# Mutations in an antibody Fv against a bacterial AsnC/Lrp ligand binding domain protein

## The starting design

The starting design was a 228-residue antibody Fv set against a largely helical and loop-lined surface of its target, a bacterial transcription regulator AsnC/Lrp ligand binding domain-containing protein. All structures and effects on binding were computed, not measured.

Target sequence: MPISAYVFIECTAGTARDVAKEASQIKGVKRANSTTGPYDVIVLVEAPDINILGDFIVTKIQGLSGVLRTQTNVIVD

Starting design: VH: QVQLVQSGAEVKKPGASVKVSCKAFGYTFTKYFMHWVRQAPGQGLEWVGWIYPGDGDTRYAQKFQGRVTMTRDTSISTAYMELSRLRSDDTAVYYCARPGPNRKMHNFAYWGQGTMVTVSS VL: DIQMTQSPSSVSASVGDRVTIACQASQSIYDFVNWYQQRPGKAPQLLIYKASTLQSGVPSRFSGSGSGTDFTLTINSLQPEDFATYYCQQYLKFPFTFGGGTKLEIK

Here is the predicted structure of the unmutated complex.
């Protein structure tokens, strides 16, 4: 069964819009938006399993220029 | 020690295809992006795209979309770039390049030796 | 696409000189700039990343500066091995793009 998760991203100051745009182009990303609050970008992702999510999708997000830290919260409902 | 070893020079006619290989040594092939960059004779560097060998995902520069295909064979730690419908302005040295250890997508710290592809009628 | 404009396209200098190479981005790229050195017949080598951080093993006579749209590579006290072509590259967005290059030649 596929899993869905929110990936919360802290960005270098001023880079959030660029990070959101580039994240939205990653395979498995359903939405990516710059946001207010303690995180700068929130990404909705879908993956076949937790290993694909971490090894491929989150890794690509973490590799984008401007990404400082990520926190992945798997959706349980 | 990280090393990227590319296939030999190719001479092609317009309309043909070419497939360049890049064999990786000294690291876990599936954990790092592989980029392709080309350089026409006497000219600058041009990014073609990347492949992530772990899942085979790719991203291509728009000007190559539809003509380039990047693949890999993880059993022999080898990445491939195939360019189709060749034309004379595709004449270039084609490099594979890997990012450094701290950033897995950019900062091309390791380069193959280059593969000359000559397209002439 | 983000265009990277390098100047000068070539520079002639002597061993011991100080040389500055400029690179301008068509939009702000913050500090997401790499600099590469390419000797004739060789693959490029990474010198500097994130505008000003020296890659491991690169001599301290190389330095980089700038942010936003304007960036410089400086080589203090040129050595014979520094005669090469230098490229800037942005890595904010795909496609990654390079400057046109600056050829550094012996005077």
């Amino acid at each position: 069964m596929p899993i869905s998760a929110y990936v919360f991203i802290e960005c270098t100051a001023g880079t959030a819009r660029d990070v959101a745009k580039e994240a939205s182009q990653i395979k498995g990303v359903k939405r990516a938006n710059s946001t207010t609050g303690p995180y700068d970008v929130i990404v909705l992702v879908e993956a076949p399993d937790i290993n694909i999510l971490g090894d491929f999708i989150v890794t690509k997000i973490q590799g984008l220029s401007g990404v400082l830290r990520t926190q992945t919260n798997v959706i349980v409902d | 020690q990280v090393q990227l070893v590319q296939s030999g020079a190719e001479v092609k006619k317009p309309g043909a295809s070419v497939k360049v290989s890049c064999k990786a040594f000294g690291y876990t092939f599936t954990k790092y992006f592989m980029h392709w960059v080309r350089q026409a004779p006497g000219q600058g560097l041009e990014w073609v795209g990347w492949i992530y060998p772990g899942d085979g995902d790719t991203r291509y520069a728009q000007k190559f979309q539809g003509r380039v295909t990047m693949t890999r064979d993880t059993s022999i730690s080898t990445a491939y770039m195939e360019l189709s419908r060749l034309r004379s302005d595709d004449t270039a040295v084609y490099y594979c390049a890997r990012p450094g250890p701290n950033r897995k997508m950019h900062n091309f710290a390791y380069w193959g030796q280059g593969t000359m592809v000559t397209v002439s009628s | 696409d983000i265009q990277m404009t390098q100047s000068p396209s070539s520079v002639s200098a002597s061993v011991g000189d100080r040389v500055t190479i400029a690179c301008q981005a068509s939009q702000s790229i913050y500090d997401f700039v790499n600099w590469y050195q390419q000797r004739p017949g060789k693959a490029p080598q990474l010198l500097i990343y994130k505008a000003s951080t020296l890659q491991s093993g690169v001599p301290s006579r190389f330095s980089g500066s700038g942010s936003g749209t304007d960036f410089t590579l400086t080589i203090n006290s040129l050595q014979p091995e520094d005669f090469a072509t230098y490229y800037c590259q942005q890595y904010l967005k795909f496609p990654f793009t390079f400057g046109g290059g600056t050829k550094l030649e012996i005077k």

Residues are numbered sequentially along each chain, not by an antibody scheme. Heavy-chain F33, Y52, D55 and D57 surrounded target K60, with both aspartates forming salt bridges to it. Heavy-chain R59 engaged target E22 and Q25, and CDR-H3 reached target G63. The light chain lay over target G14, T15, D18, S65 and G66. Each new design was made from, and compared with, the best so far, called the working design.

## Heavy-chain Y52E

The design with heavy-chain Y52E, in CDR-H2, was predicted to bind far worse. The tyrosine had rested against target F56 and K60 and hydrogen-bonded to the backbone of target D55. With glutamate, the Fv could not be placed reliably. An extra negative charge near a lysine apparently could not replace the ring, and the starting design was retained.

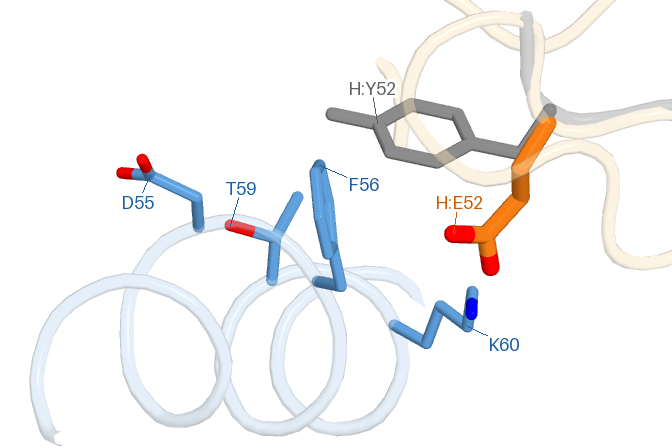
Heavy-chain Y52E laid onto the earlier pose, with the old side chain in gray, the new one in orange and target D55, F56, T59 and K60 in blue. These views use one predicted model apiece and draw its polar contacts as dashes; the text follows the consensus of the predictions, so the two can differ.

## Heavy-chain D57Y

Predicted affinity decreased sharply with heavy-chain D57Y, also in CDR-H2. The aspartate had lain against target K27 and K60, forming a salt bridge with the latter, whereas the mutant gave no dependable binding mode. A bulky neutral ring probably suited the two lysines poorly, and the mutation was dropped.

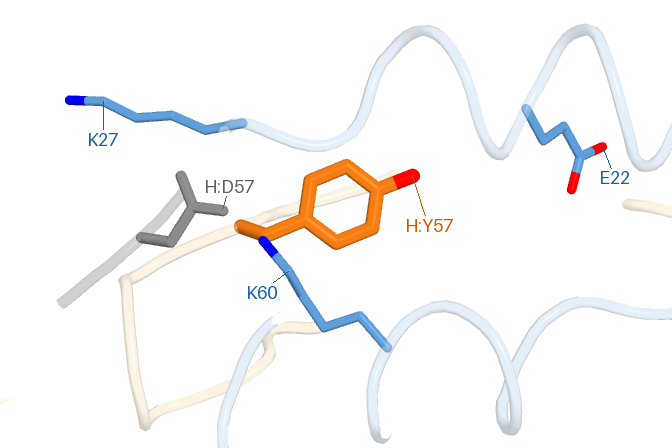
Heavy-chain D57Y with target E22, K27 and K60.

## Heavy-chain R103P and H106Q

A design combining heavy-chain R103P and H106Q in CDR-H3 outperformed the starting design in silico. Proline, like arginine, only grazed target Q62 and G63, and glutamine preserved the histidine's hydrogen bond to the backbone of target G63. Elsewhere, heavy-chain D57 and K104 gained hydrogen bonds to the backbones of target K27 and L68, respectively, while heavy-chain M105 lost its packing against target K60 and G63.

Proline may have restrained the loop in a useful shape, but neither mutation was tested alone, so neither could be credited. Both were carried into the working design.

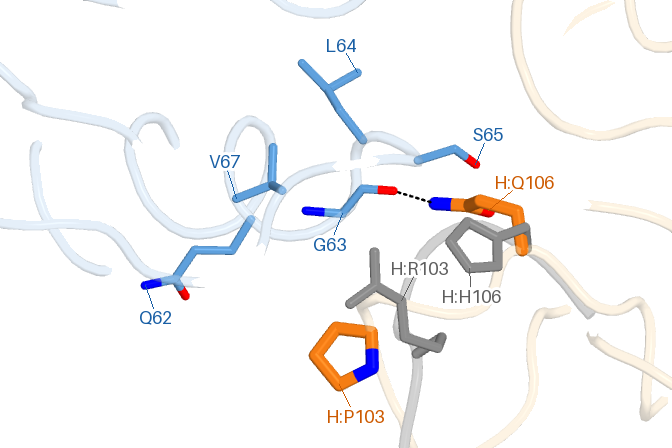
Heavy-chain R103P and H106Q with target Q62, G63, L64, S65 and V67.

## Heavy-chain Y52V

Heavy-chain Y52V caused a large decrease in predicted affinity. Valine made only marginal contact with target K60, the tyrosine's contacts with target D55 and F56 disappeared, and the Fv shifted on the target. Hydrophobic character alone seemed insufficient, probably because a short, branched side chain could not cover the same surface as a ring. The working design was unchanged.

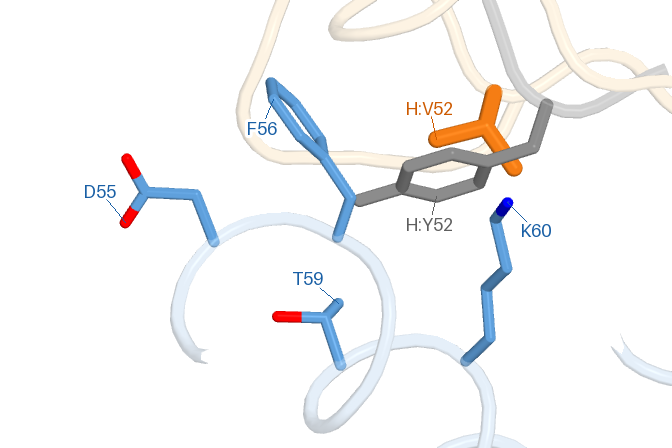
Heavy-chain Y52V with target D55, F56, T59 and K60.

## Light-chain L92N and F94Y

With light-chain L92N and F94Y together in CDR-L3, the design was predicted to bind much worse. Asparagine, like leucine, scarcely met target D18 and S65. Tyrosine packed against target E22, where phenylalanine had only brushed target E22 and L64. However, light-chain K93 lost its salt bridge to target D18, and heavy-chain D57 lost its hydrogen bond and packing with target K27. These losses may have outweighed the new contact, but could not be assigned to either mutation. Neither was kept.

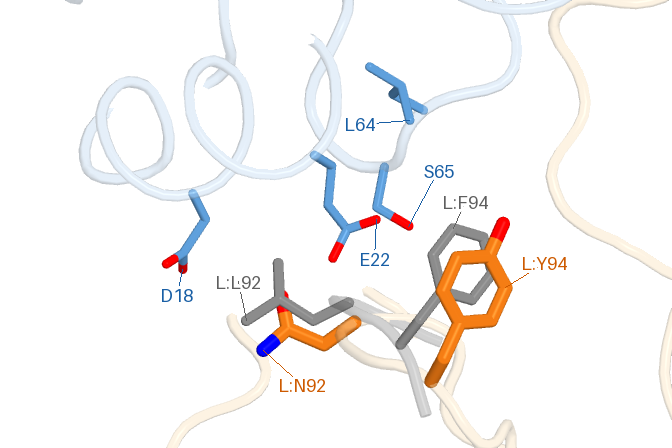
Light-chain L92N and F94Y with target D18, E22, L64 and S65.

## Heavy-chain D57Y with the altered CDR-H3

Heavy-chain D57Y, now added to the two CDR-H3 mutations, again underperformed severely in silico. It removed an aspartate that both paired with target K60 and hydrogen-bonded to the backbone of target K27, and no trustworthy model of the complex emerged. The altered CDR-H3 evidently did not compensate, so the aspartate stayed.

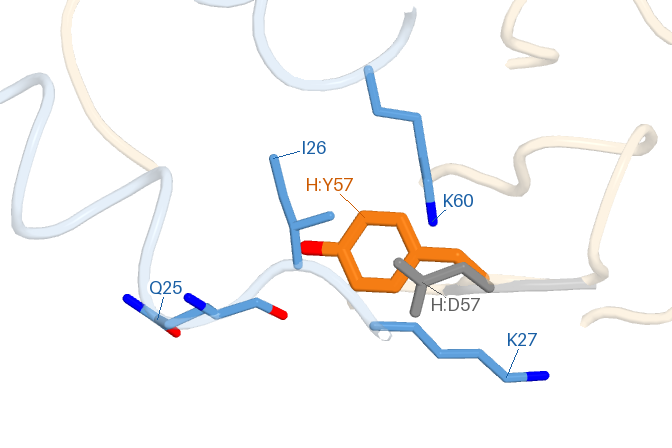
Heavy-chain D57Y laid onto the earlier pose, with target Q25, I26, K27 and K60.

## Light-chain Y30F

Light-chain Y30F, in CDR-L1, left predicted affinity essentially unchanged. The ring still lay on target G14 and T15, but without the hydroxyl the hydrogen bond to the backbone of target G14 was gone. Light-chain K93 gained packing against target D18. The hydrogen bond therefore seemed either minor or readily offset, and the working design kept its tyrosine.

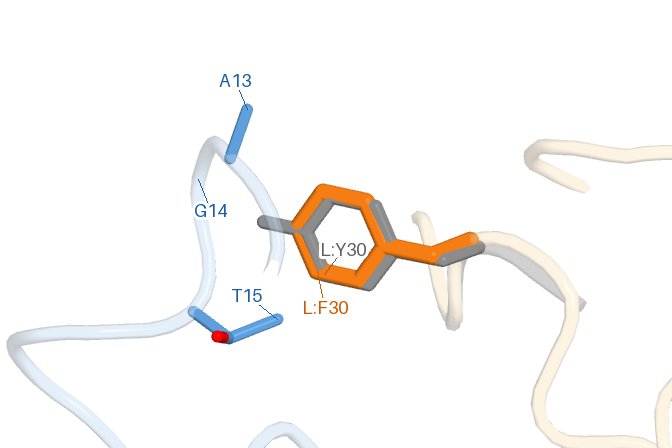
Light-chain Y30F with target A13, G14 and T15.

## Light-chain F94N

The light-chain F94N design was predicted to bind worse and was set aside. In place of phenylalanine's glancing contacts, asparagine hydrogen-bonded to target E22 through both its backbone and its side chain. Heavy-chain R59 also gained a hydrogen bond to the backbone of target Q25. These contacts did not explain the decrease, although new hydrogen bonds do not always repay the cost of stripping water from polar groups.

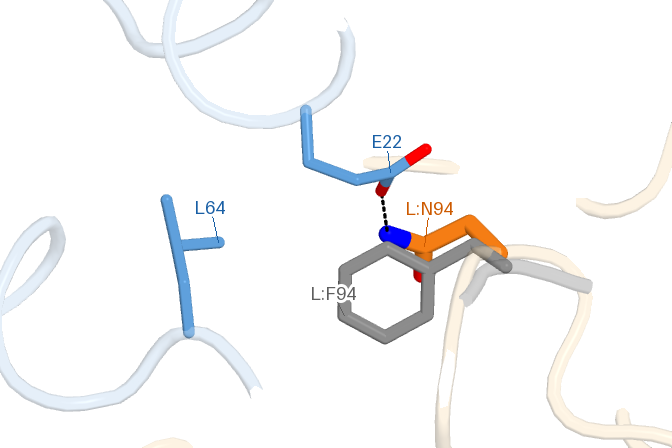
Light-chain F94N with target E22 and L64.

## Light-chain Y30D

Predicted affinity decreased with light-chain Y30D. Aspartate gave up the tyrosine's contacts with target G14 and T15 and only just reached target T12. New packing of light-chain K93 against target D18, and of light-chain F94 against target E22, did not make up the difference. A negative charge may have been unfavorable in the neighborhood of target D18. The mutation was not retained.

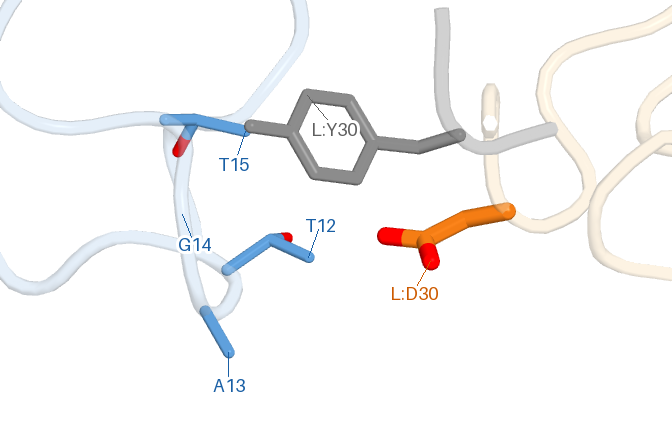
Light-chain Y30D with target T12, A13, G14 and T15.

## Heavy-chain D57S and light-chain L92Y

Pairing heavy-chain D57S with light-chain L92Y gave a design that greatly underperformed in silico. The aspartate had engaged target K27 and K60, while the leucine had lightly touched target D18 and S65. The new complex was too uncertain for contacts to be assigned. Loss of the salt bridge would be consistent with the heavy-chain D57Y results, but the larger light-chain residue could also have contributed. Both mutations were discarded.

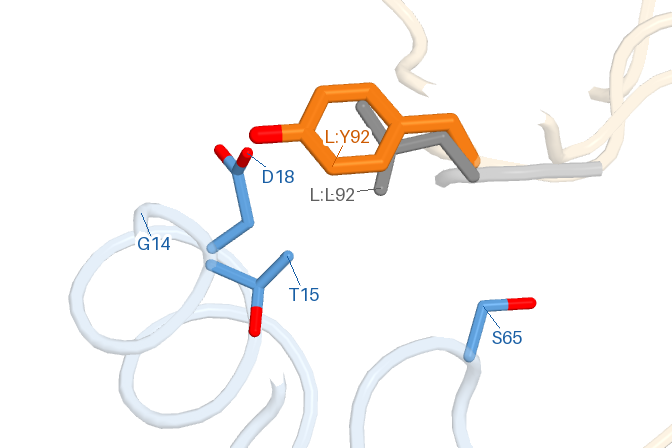
Light-chain L92Y laid onto the earlier pose, with target G14, T15, D18 and S65.

## Light-chain F94T

Predicted affinity increased with light-chain F94T, which entered the working design. Where phenylalanine had made little contact, threonine formed backbone and side-chain hydrogen bonds to target E22. Heavy-chain R59 added a hydrogen bond to the backbone of that same glutamate.

Asparagine had bonded to target E22 similarly with the opposite outcome, so those bonds alone could not account for the gain. Threonine's compact, branched shape may have fitted the loop better, or helped heavy-chain R59 settle against the target.

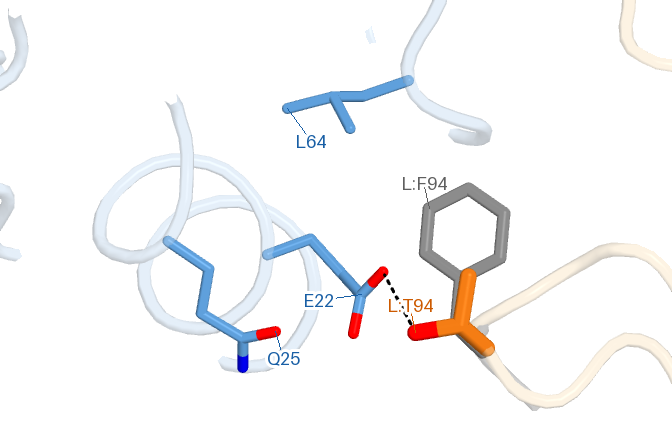
Light-chain F94T with target E22, Q25 and L64.

## Heavy-chain D57E

The design carrying heavy-chain D57E was predicted to bind far worse. Glutamate formed a salt bridge with target R69 in place of the aspartate's contacts with target K27 and K60. Heavy-chain D55 lost its backbone hydrogen bond to target K27, and heavy-chain R59 lost its salt bridge and hydrogen bond to target E22. Because charge was conserved, the result suggested that even one extra methylene group disrupted this polar network. Aspartate was retained.

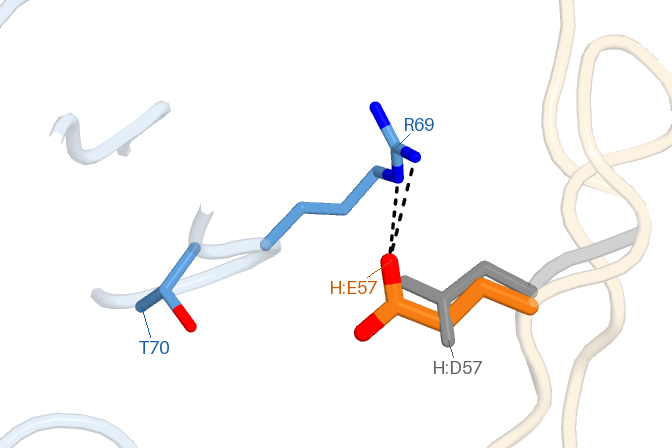
Heavy-chain D57E, with the earlier binder laid onto the new pose, beside target R69 and T70.

## Heavy-chain D57G

Heavy-chain D57G lowered predicted affinity steeply and was not carried forward. Glycine left no side chain to pair with target K60 or lie against target K27, and the placement of the Fv became uncertain. Added loop flexibility may have compounded the loss of these contacts.

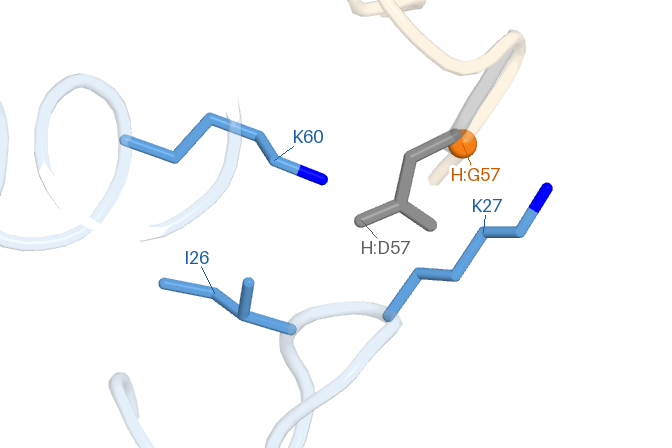
Heavy-chain D57G laid onto the earlier pose, with target I26, K27 and K60.

## Light-chain Y30T

Light-chain Y30T was predicted to bind about as well as the working design, which stayed as it was. Threonine merely skimmed target A13 and T15, without the tyrosine's packing or its hydrogen bond to target G14. The ring thus appeared dispensable, making charge a likelier explanation than lost packing for the earlier result with aspartate.

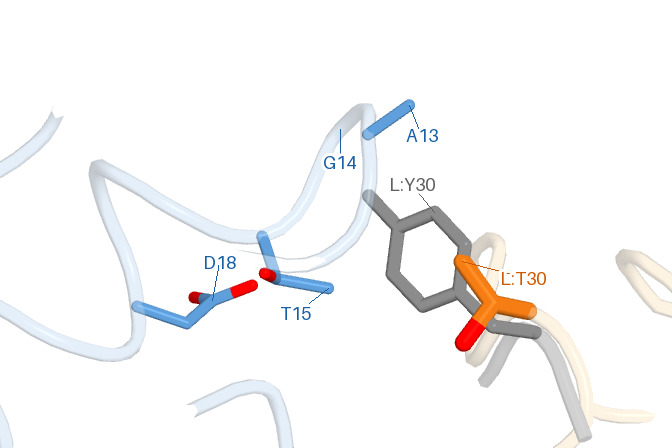
Light-chain Y30T with target A13, G14, T15 and D18.

## Heavy-chain Y52F

Heavy-chain Y52F outperformed the working design in silico and was adopted. Phenylalanine lost the hydrogen bond to the backbone of target D55, but maintained packing against target F56 and K60 and extended it to target T59. Together with the glutamate and valine results, this suggested that the aromatic ring was the important feature. Removing the hydroxyl may have let it sit more snugly on the helix.

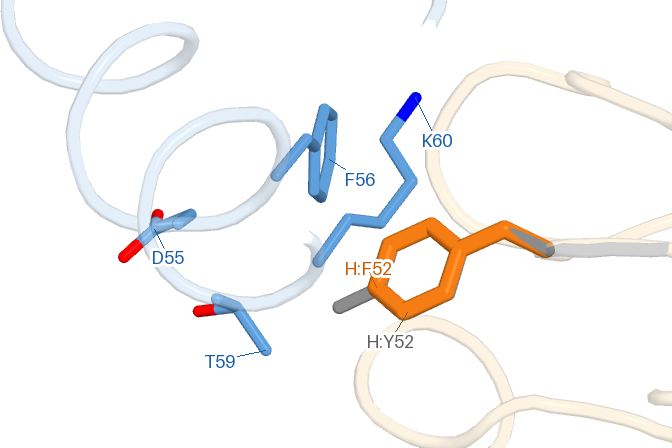
Heavy-chain Y52F with target D55, F56, T59 and K60.

## The final design

The best design overall carried heavy-chain Y52F, R103P and H106Q with light-chain F94T. It was predicted to bind far better than the starting design, and its interface was modelled with confidence.

Final design: VH: QVQLVQSGAEVKKPGASVKVSCKAFGYTFTKYFMHWVRQAPGQGLEWVGWIFPGDGDTRYAQKFQGRVTMTRDTSISTAYMELSRLRSDDTAVYYCARPGPNPKMQNFAYWGQGTMVTVSS VL: DIQMTQSPSSVSASVGDRVTIACQASQSIYDFVNWYQQRPGKAPQLLIYKASTLQSGVPSRFSGSGSGTDFTLTINSLQPEDFATYYCQQYLKTPFTFGGGTKLEIK

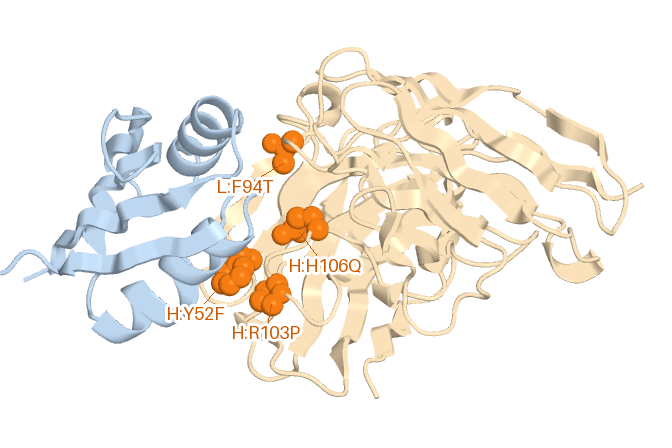
The whole final complex, with the target in pale blue, the binder in pale orange and the side chains that differ from the start as orange spheres.

## What the predictions favored

The predictions favored a binder built around target K60. Heavy-chain position 52 needed an aromatic ring against target F56 and K60, with phenylalanine the best tested. Heavy-chain position 57 needed the short, acidic side chain of aspartate between target K27 and K60. Heavy-chain F33 and D55 completed this cluster, and heavy-chain K31 paired with target D55, although these three positions were never varied.

Target E22 formed a second center, met by heavy-chain R59 and preferably threonine at light-chain position 94. Heavy-chain P103 and Q106 were favored as a pair near target G63. Light-chain position 30 was permissive, accepting tyrosine, phenylalanine or threonine.

The predictions argued against replacing heavy-chain D57, even with glutamate, and against removing the ring at heavy-chain position 52. They also disfavored light-chain Y30D, light-chain F94N and the light-chain L92N and F94Y pair. Side-chain shape and the placement of charge appeared to be better guides than added hydrogen bonds alone.